Tuning an antibody against an AlpA family phage regulatory protein

The target, from Burkholderiaceae: MLNAKKLGLEVFLRESQLLGERFVPFTKATLWRKVRDKSFPQPVKLSAGVTAWKLSDVQEWQRAQLAAAGAQ

The starting antibody Fv: VH: QVQLQQPGAELVKPGASVKMSCKASGYTFDYVEFTWVKQRPGQGLEWIGDIMTFIDLINYNEKFKSKATLTVDTSSSTAYMQLRSLTSEDSAVYYCARYDILGDTPNTINLYWGQGTSVTVSS VL: DIVLTQSPVSLAVSLGQRATISCRASESLTRYGVQLMYWYQQKPGQAPKLLIYRASNLQSGIPARFSGSGSRTDFTLTIHPVEADDVATYYCQQSSSKSVTFGGGTKLEIK

Folding the sequences together gives this model.
């Protein structure tokens, strides 16, 4: 995962990686409710049965959260 | 709301059960949430519960946990709500709504409503 | 459960004027920087229709004379200019907690 990012390649995170590796502090229910409500990035379908989030989209969301939490 | 089909009316006796349907038309049944809402005559809206079948998540309003059971038949793209032990307090219109969670239309929550089922519990 | 209190219960507004409807939550609706507050329009005999999502975002297909504002506990739906087609009952809804709740509704009439 980190090696692809260092090579300038996009990293894709499945639901289990996104939650289990703590990229976001969500339960599964919270994650999908936020996707439903357009308050978290939409995943992409890489192929049939493979749905994943672009790490770059997750990081953009993380940066937006940090900006909202404190301008200092 | 023409995307969801609900039966128009159900007349039932006190103490009985009723199972009502909410049939989604036209689409592959994937990444969908169904939500059910009660509205008594002249009253506001009350959330009953929701179901996301793709992660086996069902949430109920605590008030309705002993009253309602939500299910989905994915092969027929139909959500169901069963109400049990009916009383006059259960006479209401029951709406279903469907979220298409991965809908990609910009600036849009992909939310579609049925026209409601009117349940009358006769004394 | 988060209680939503709408005010007024009803209002009458002249055509072309501004209608303002308030929704107050019993606790903050902010979750991860967003306000999970929704506004619905309901006409008699019809299902609710989504107007505003996440407090201030206009749903596609809804006229721009509808707008939402507010944060945390205090939220407002504004209709300007009011048109005859706007006669309806308006509901706020929160989905910030596991237990979804609606406000009691506000009936808008033309005077």
């Amino acid at each position: 995962m980190l090696n692809a990012k260092k090579l300038g390649l996009e990293v894709f995170l499945r639901e289990s990686q996104l939650l289990g590796e703590r990229f976001v502090p969500f339960t599964k229910a919270t994650l999908w409710r936020k996707v439903r409500d357009k308050s978290f990035p939409q995943p992409v379908k890489l192929s049939a049965g493979v749905t994943a989030w672009k790490l770059s989209d997750v990081q953009e969301w993380q940066r937006a959260q940090l900006a909202a939490a404190g301008a200092q | 709301q023409v995307q969801l089909q609900q039966p128009g009316a159900e007349l039932v006796k006190p103490g009985a059960s009723v199972k009502m349907s909410c049939k989604a038309s036209g689409y592959t049944f994937d990444y969908v949430e169904f939500t059910w809402v009660k509205q008594r005559p002249g009253q506001g809206l009350e959330w009953i519960g929701d179901i996301m079948t793709f992660i086996d998540l069902i949430n109920y309003n605590e008030k309705f946990k002993s009253k309602a059971t939500l299910t989905v038949d994915t092969s027929s793209s139909t959500a169901y709500m069963q109400l049990r032990s009916l009383t006059s307090e259960d006479s209401a219109v029951y709406y279903c709504a469907r979220y298409d969670i991965l809908g990609d239309t910009p600036n849009t929550i992909n939310l579609y409503w049925g026209q409601g089922t009117s349940v009358t519990v006769s004394s | 459960d988060i209680v939503l209190t709408q005010s007024p219960v009803s209002l009458a507004v002249s055509l072309g004027q501004r209608a303002t409807i308030s929704c107050r939550a019993s606790e903050s609706l902010t979750r991860y920087g967003v306000q999970l507050m929704y506004w619905y329009q309901q006409k008699p005999g019809q299902a609710p229709k989504l107007l505003i999502y996440r407090a201030s975002n206009l749903q596609s297909g809804i006229p721009a004379r509808f707008s939402g504002s507010g944060s945390r506990t205090d939220f407002t739906l504004t209709i300007h200019p009011v048109e005859a087609d706007d006669v309806a009952t308006y509901y706020c809804q929160q989905s910030s907690s596991k237990s979804v709740t609606f406000g009691g509704g506000t009936k808008l009439e033309i005077k």

The site is mostly helical, taking in K28, A29, W32 to D37, W61 and Q65, along with loop residues K38, S39, Q42 and P43 and strand residue T51. Antibody residues are marked HC (heavy chain) or LC (light chain), unmarked residues are the target's, and numbering is sequential along each chain. All structures and binding effects here are computed, not measured. Each step is compared with the working design, the best so far.

Step 1. Would HC E33->Q + LC R31->N + LC G33->F strengthen the predicted grip? Result: No, it weakens sharply, and no reliable pose emerges. HC E33, in CDR-H1, forms a salt bridge with R36 that neutral glutamine cannot keep. The two original LC residues only graze K34 and Q65. The lost bridge is a plausible cause, though the mutations cannot be separated.

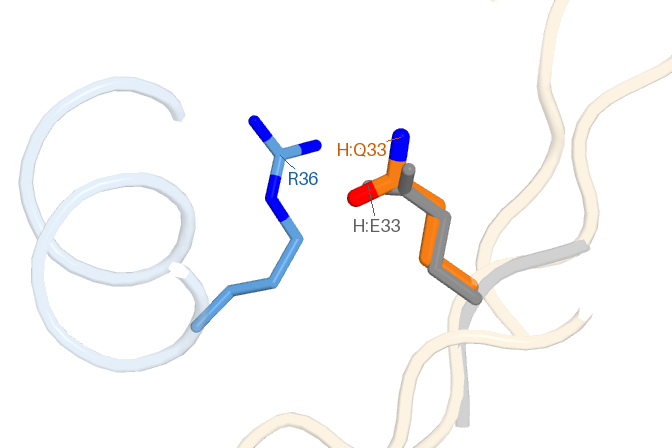
HC E33->Q near R36, overlaid on the earlier pose, with the old side chain gray, the new one orange and the target blue. In every panel, a dashed line is a polar contact in that particular model; the description keeps to bonds found in a majority of the models.

Step 2. Is the predicted effect of HC E33->Q + HC N59->Q + LC G33->I positive, negative or null? Result: Strongly negative, again without a dependable pose. HC N59 only brushes R33, so suspicion returns to the R36 bridge. However, both variants also replace LC G33, where any side chain might be unwelcome.

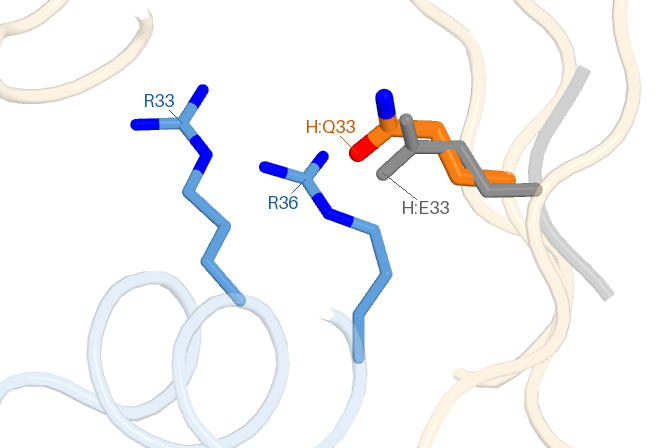
HC E33->Q near R33 and R36, overlaid on the earlier pose.

Step 3. If HC E33->Q + HC L102->F + LC K98->T were made, would predicted binding suffer? Result: Yes, badly, and the pose is uncertain. Originally, HC L102 rests on P43 and LC K98 hardly reaches R33. With LC G33 intact this time, HC E33->Q is the common thread, although it is never tested alone.

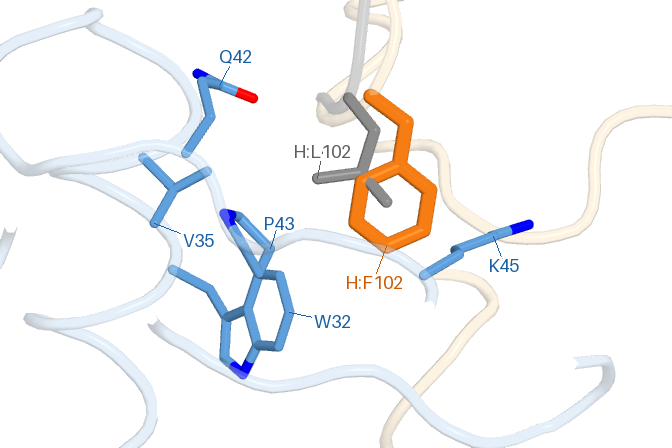
HC L102->F near W32, V35 and P43, overlaid on the earlier pose.

Step 4. Does predicted binding rise after HC L57->D? Result: Yes, it rises. In CDR-H2, aspartate keeps leucine's contact with A29 and adds a salt bridge to R33. That charge pairing seems to outweigh the loss of a hydrogen bond from LC Y32 to the P25 backbone. The mutation joins the working design.

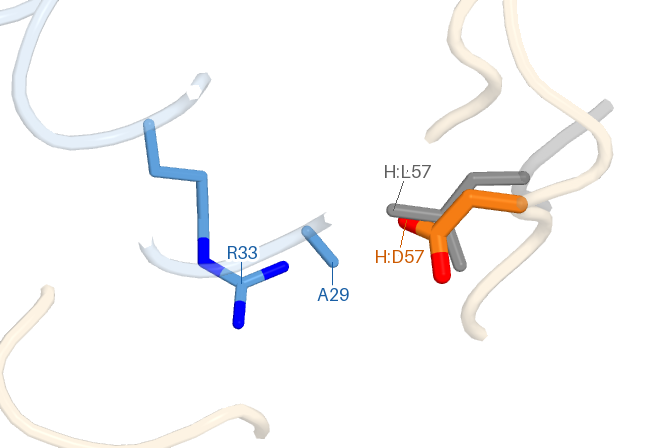
HC L57->D beside A29 and R33.

Step 5. Does HC L102->S outperform the working design in predicted binding? Result: No, it underperforms. The small, polar serine nearly loses the hold this CDR-H3 leucine has on P43, and the pose shifts. The light chain picks up P41 and K38, but packing on R36, V35 and K34 is lost, suggesting that leucine helps seat the antibody.

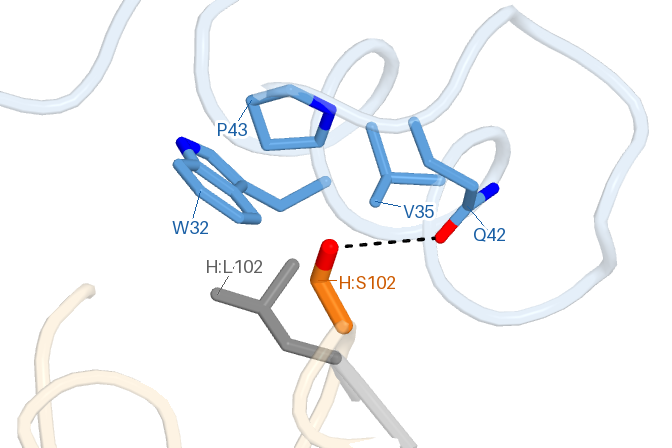
HC L102->S with W32, V35, Q42 and P43.

Step 6. Is LC Y32->E predicted to strengthen or weaken binding? Result: Strengthen it. The CDR-L1 tyrosine lies against P25, F26, K34 and W61, with a backbone hydrogen bond to Q65. Glutamate instead forms a salt bridge with K34 and packs against S39, W61 and Q65. An acid apparently serves better than a ring beside this lysine, and it is carried forward.

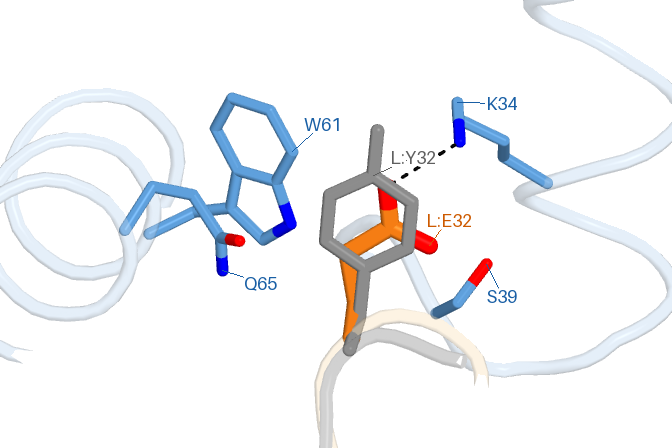
LC Y32->E with K34, S39, W61 and Q65, the old binder overlaid on the new pose.

Step 7. Would HC Y99->D tighten the modelled grip? Result: No, it loosens it. The CDR-H3 tyrosine lies against R36, while aspartate scarcely reaches it. An opposite charge probably cannot replace the ring's packing when it is too short to form a bridge.

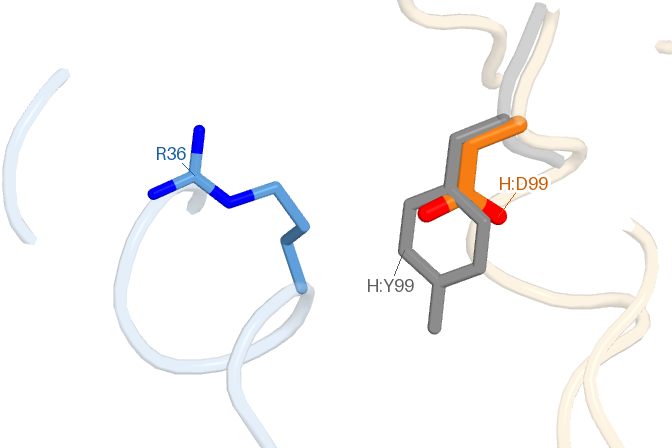
HC Y99->D near R36.

Step 8. Is the computed effect of HC F54->W positive, negative or null? Result: Roughly null. Either ring at this CDR-H2 position packs against W32, and HC E33 loses its packing on R36. The larger ring brings no evident gain, so phenylalanine stays.

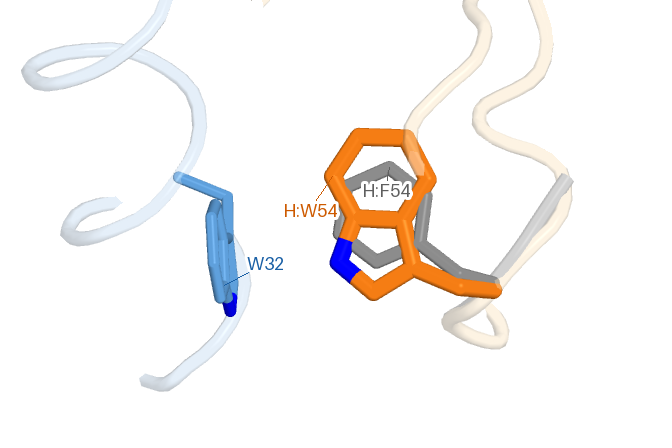
HC F54->W beside W32.

Step 9. If LC R54->D were made, would predicted binding suffer? Result: Yes, severely, leaving no trustworthy pose. This CDR-L2 arginine lies along K38 despite their like charges. Aspartate may be too short to keep that contact and could repel neighboring D37, but without a pose this is conjecture.

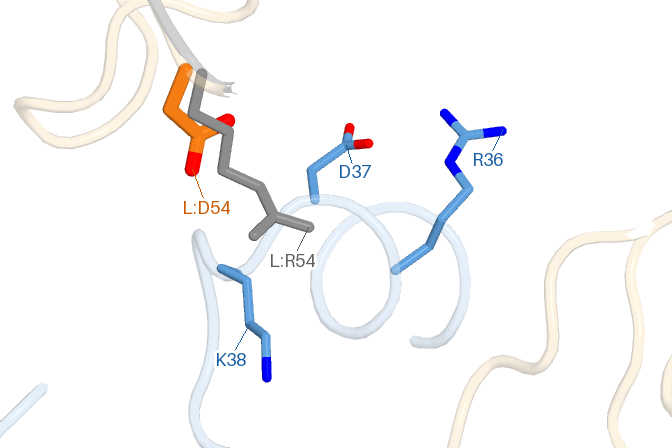
LC R54->D near R36, D37 and K38, overlaid on the earlier pose.

Step 10. Does predicted binding rise after LC S95->V? Result: No, it stays about flat. Serine and valine in CDR-L3 both only skim R36 and D37, so the swap changes little and is not kept.

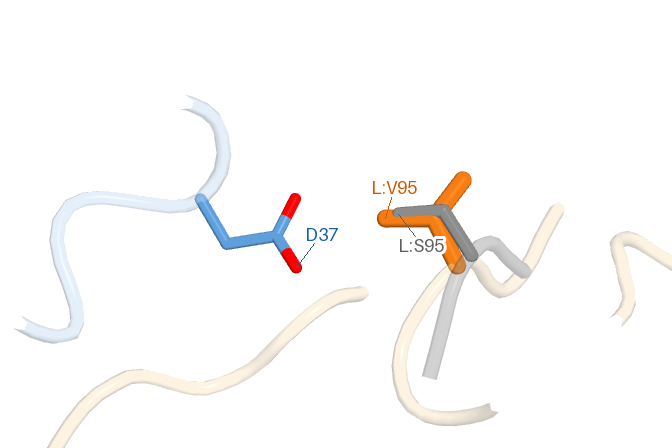
LC S95->V near D37.

Step 11. Does HC N59->R outperform the working design in predicted binding? Result: No, they perform alike. Asparagine in CDR-H2 only brushes R33, whereas arginine packs against it but brings positive charge close. The two effects may cancel, and the working design is unchanged.

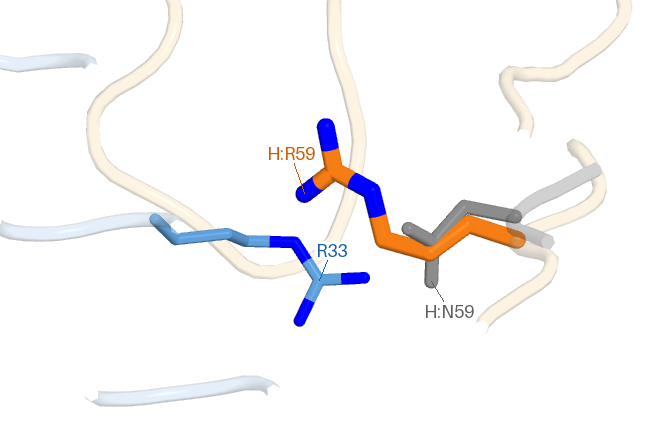
HC N59->R beside R33.

Step 12. Is HC D104->W predicted to strengthen or weaken binding? Result: Weaken it. In the working design, this CDR-H3 aspartate forms a salt bridge with K38. Tryptophan lies against Q42, P43 and V44 instead, and nearby packing reshuffles. The new surface apparently fails to repay the lost charge pair.

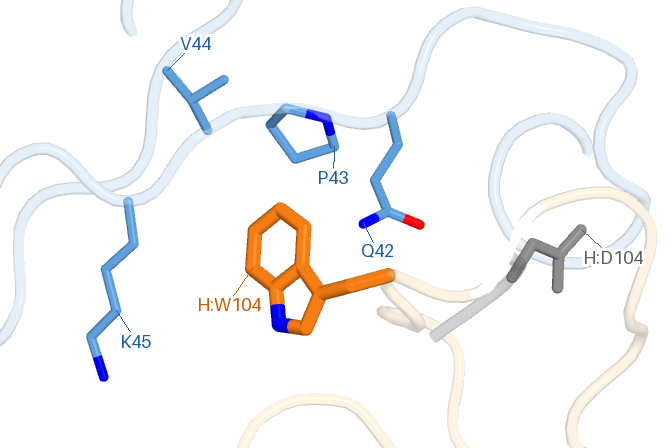
HC D104->W with Q42, P43, V44 and K45, the old binder overlaid on the new pose.

Step 13. Would HC L102->A strengthen the predicted grip? Result: No, it weakens it. Leucine by now spans W32 and P43, while alanine touches Q42 and P43 but misses W32. HC I101 gains contact with W32, and HC E33 loses packing on R36. As with serine, a small side chain seems insufficient.

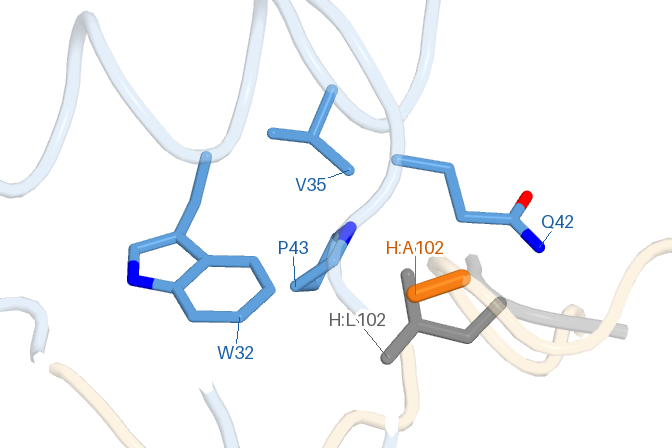
HC L102->A with W32, V35, Q42 and P43.

Step 14. Is the predicted effect of HC F29->S + HC N59->R + HC Y99->H positive, negative or null? Result: Positive, and all three are kept. HC position 29 has no steady target contact before or after. Histidine preserves tyrosine's packing on R36, the arginine packs against R33 with its charge near both R33 and R36, and HC I101 gains W32. The arginine alone made little difference in step 11, and these contacts do not reveal which mutation helps.

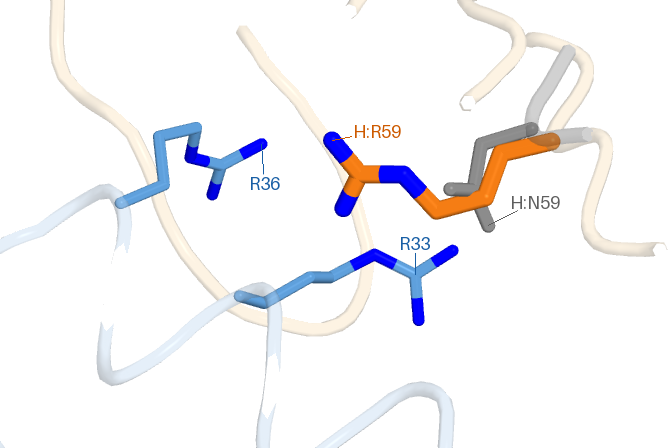
HC N59->R with R33 and R36.

Step 15. If HC F54->L were made, would predicted binding suffer? Result: Yes, it would. Leucine loses phenylalanine's contact with W32 and merely grazes K28, while the hydrogen bond from HC Y31 to T51 disappears. A greasy side chain alone does not seem enough here.

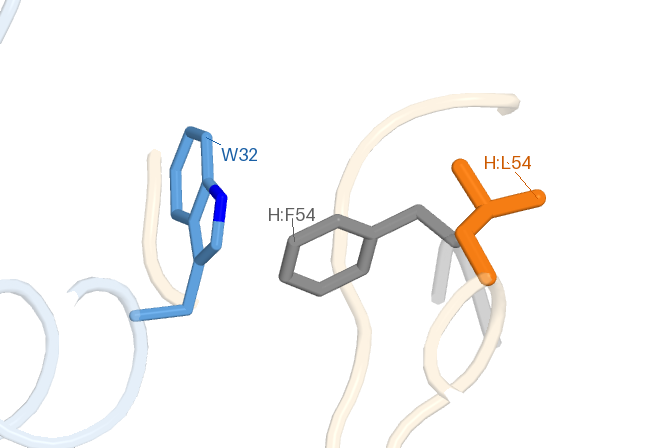
HC F54->L near W32.

Step 16. Does predicted binding rise after LC S95->Y? Result: No, it falls. Tyrosine reaches much further than serine, hydrogen bonding to R33 and pressing against R36 and D37. HC E33 gains a bridge to R33 but loses packing on R36, and HC I101 trades W32 for V35. The bulk may disturb a better arrangement.

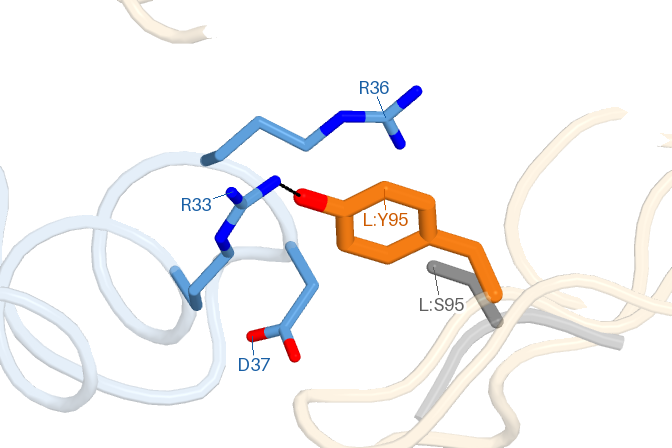
LC S95->Y with R33, R36 and D37.

Step 17. Does HC F54->V outperform the working design in predicted binding? Result: No, it underperforms. Valine still touches W32, so the contacts alone do not explain the drop. With tryptophan tolerated and both leucine and valine worse, a broad aromatic face probably matters.

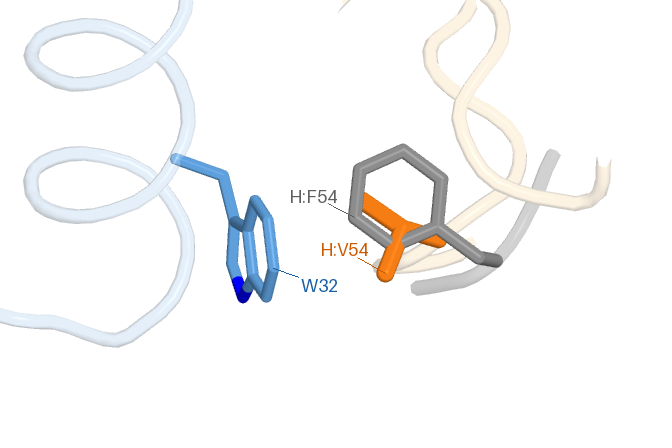
HC F54->V beside W32.

The best design comes from step 14 and carries HC F29->S + HC L57->D + HC N59->R + HC Y99->H + LC Y32->E. Its interface is confidently modelled, and its predicted binding is far better than at the start.

Final sequence: VH: QVQLQQPGAELVKPGASVKMSCKASGYTSDYVEFTWVKQRPGQGLEWIGDIMTFIDDIRYNEKFKSKATLTVDTSSSTAYMQLRSLTSEDSAVYYCARHDILGDTPNTINLYWGQGTSVTVSS VL: DIVLTQSPVSLAVSLGQRATISCRASESLTREGVQLMYWYQQKPGQAPKLLIYRASNLQSGIPARFSGSGSRTDFTLTIHPVEADDVATYYCQQSSSKSVTFGGGTKLEIK

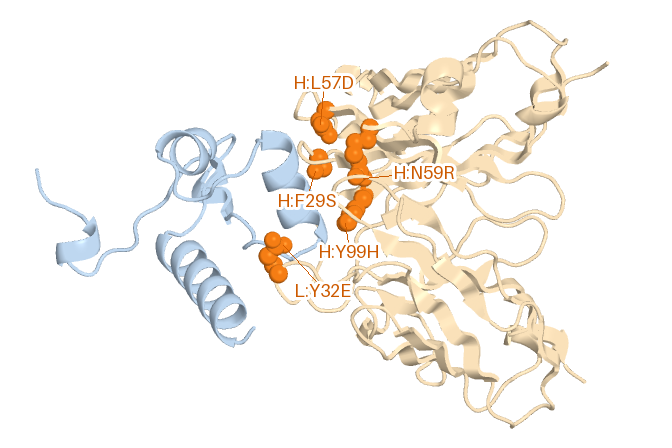
The whole final complex, with the target pale blue, the binder pale orange and side chains that differ from the start as orange spheres.

What does this target want? The predictions favor acids that can reach its basic side chains: HC D57 for R33, LC E32 for K34, HC D104 for K38 and, on less direct evidence, HC E33 for R36. They also favor nonpolar cover for W32, with an aromatic at HC 54 and leucine at HC 102 reaching across to P43, flanked by the untested HC Y31, HC M52, HC I55 and HC I101. A ring at HC 99 suits R36, and the long LC R54 suits K38.

The predictions argue against shrinking HC 54 or HC 102, trading the K38 bridge for bulk, or crowding LC 95 with tyrosine. They also warn against adding acid wherever the target is basic: aspartate fares poorly at HC 99 and LC 54, where it replaces a larger side chain that already packs against the target.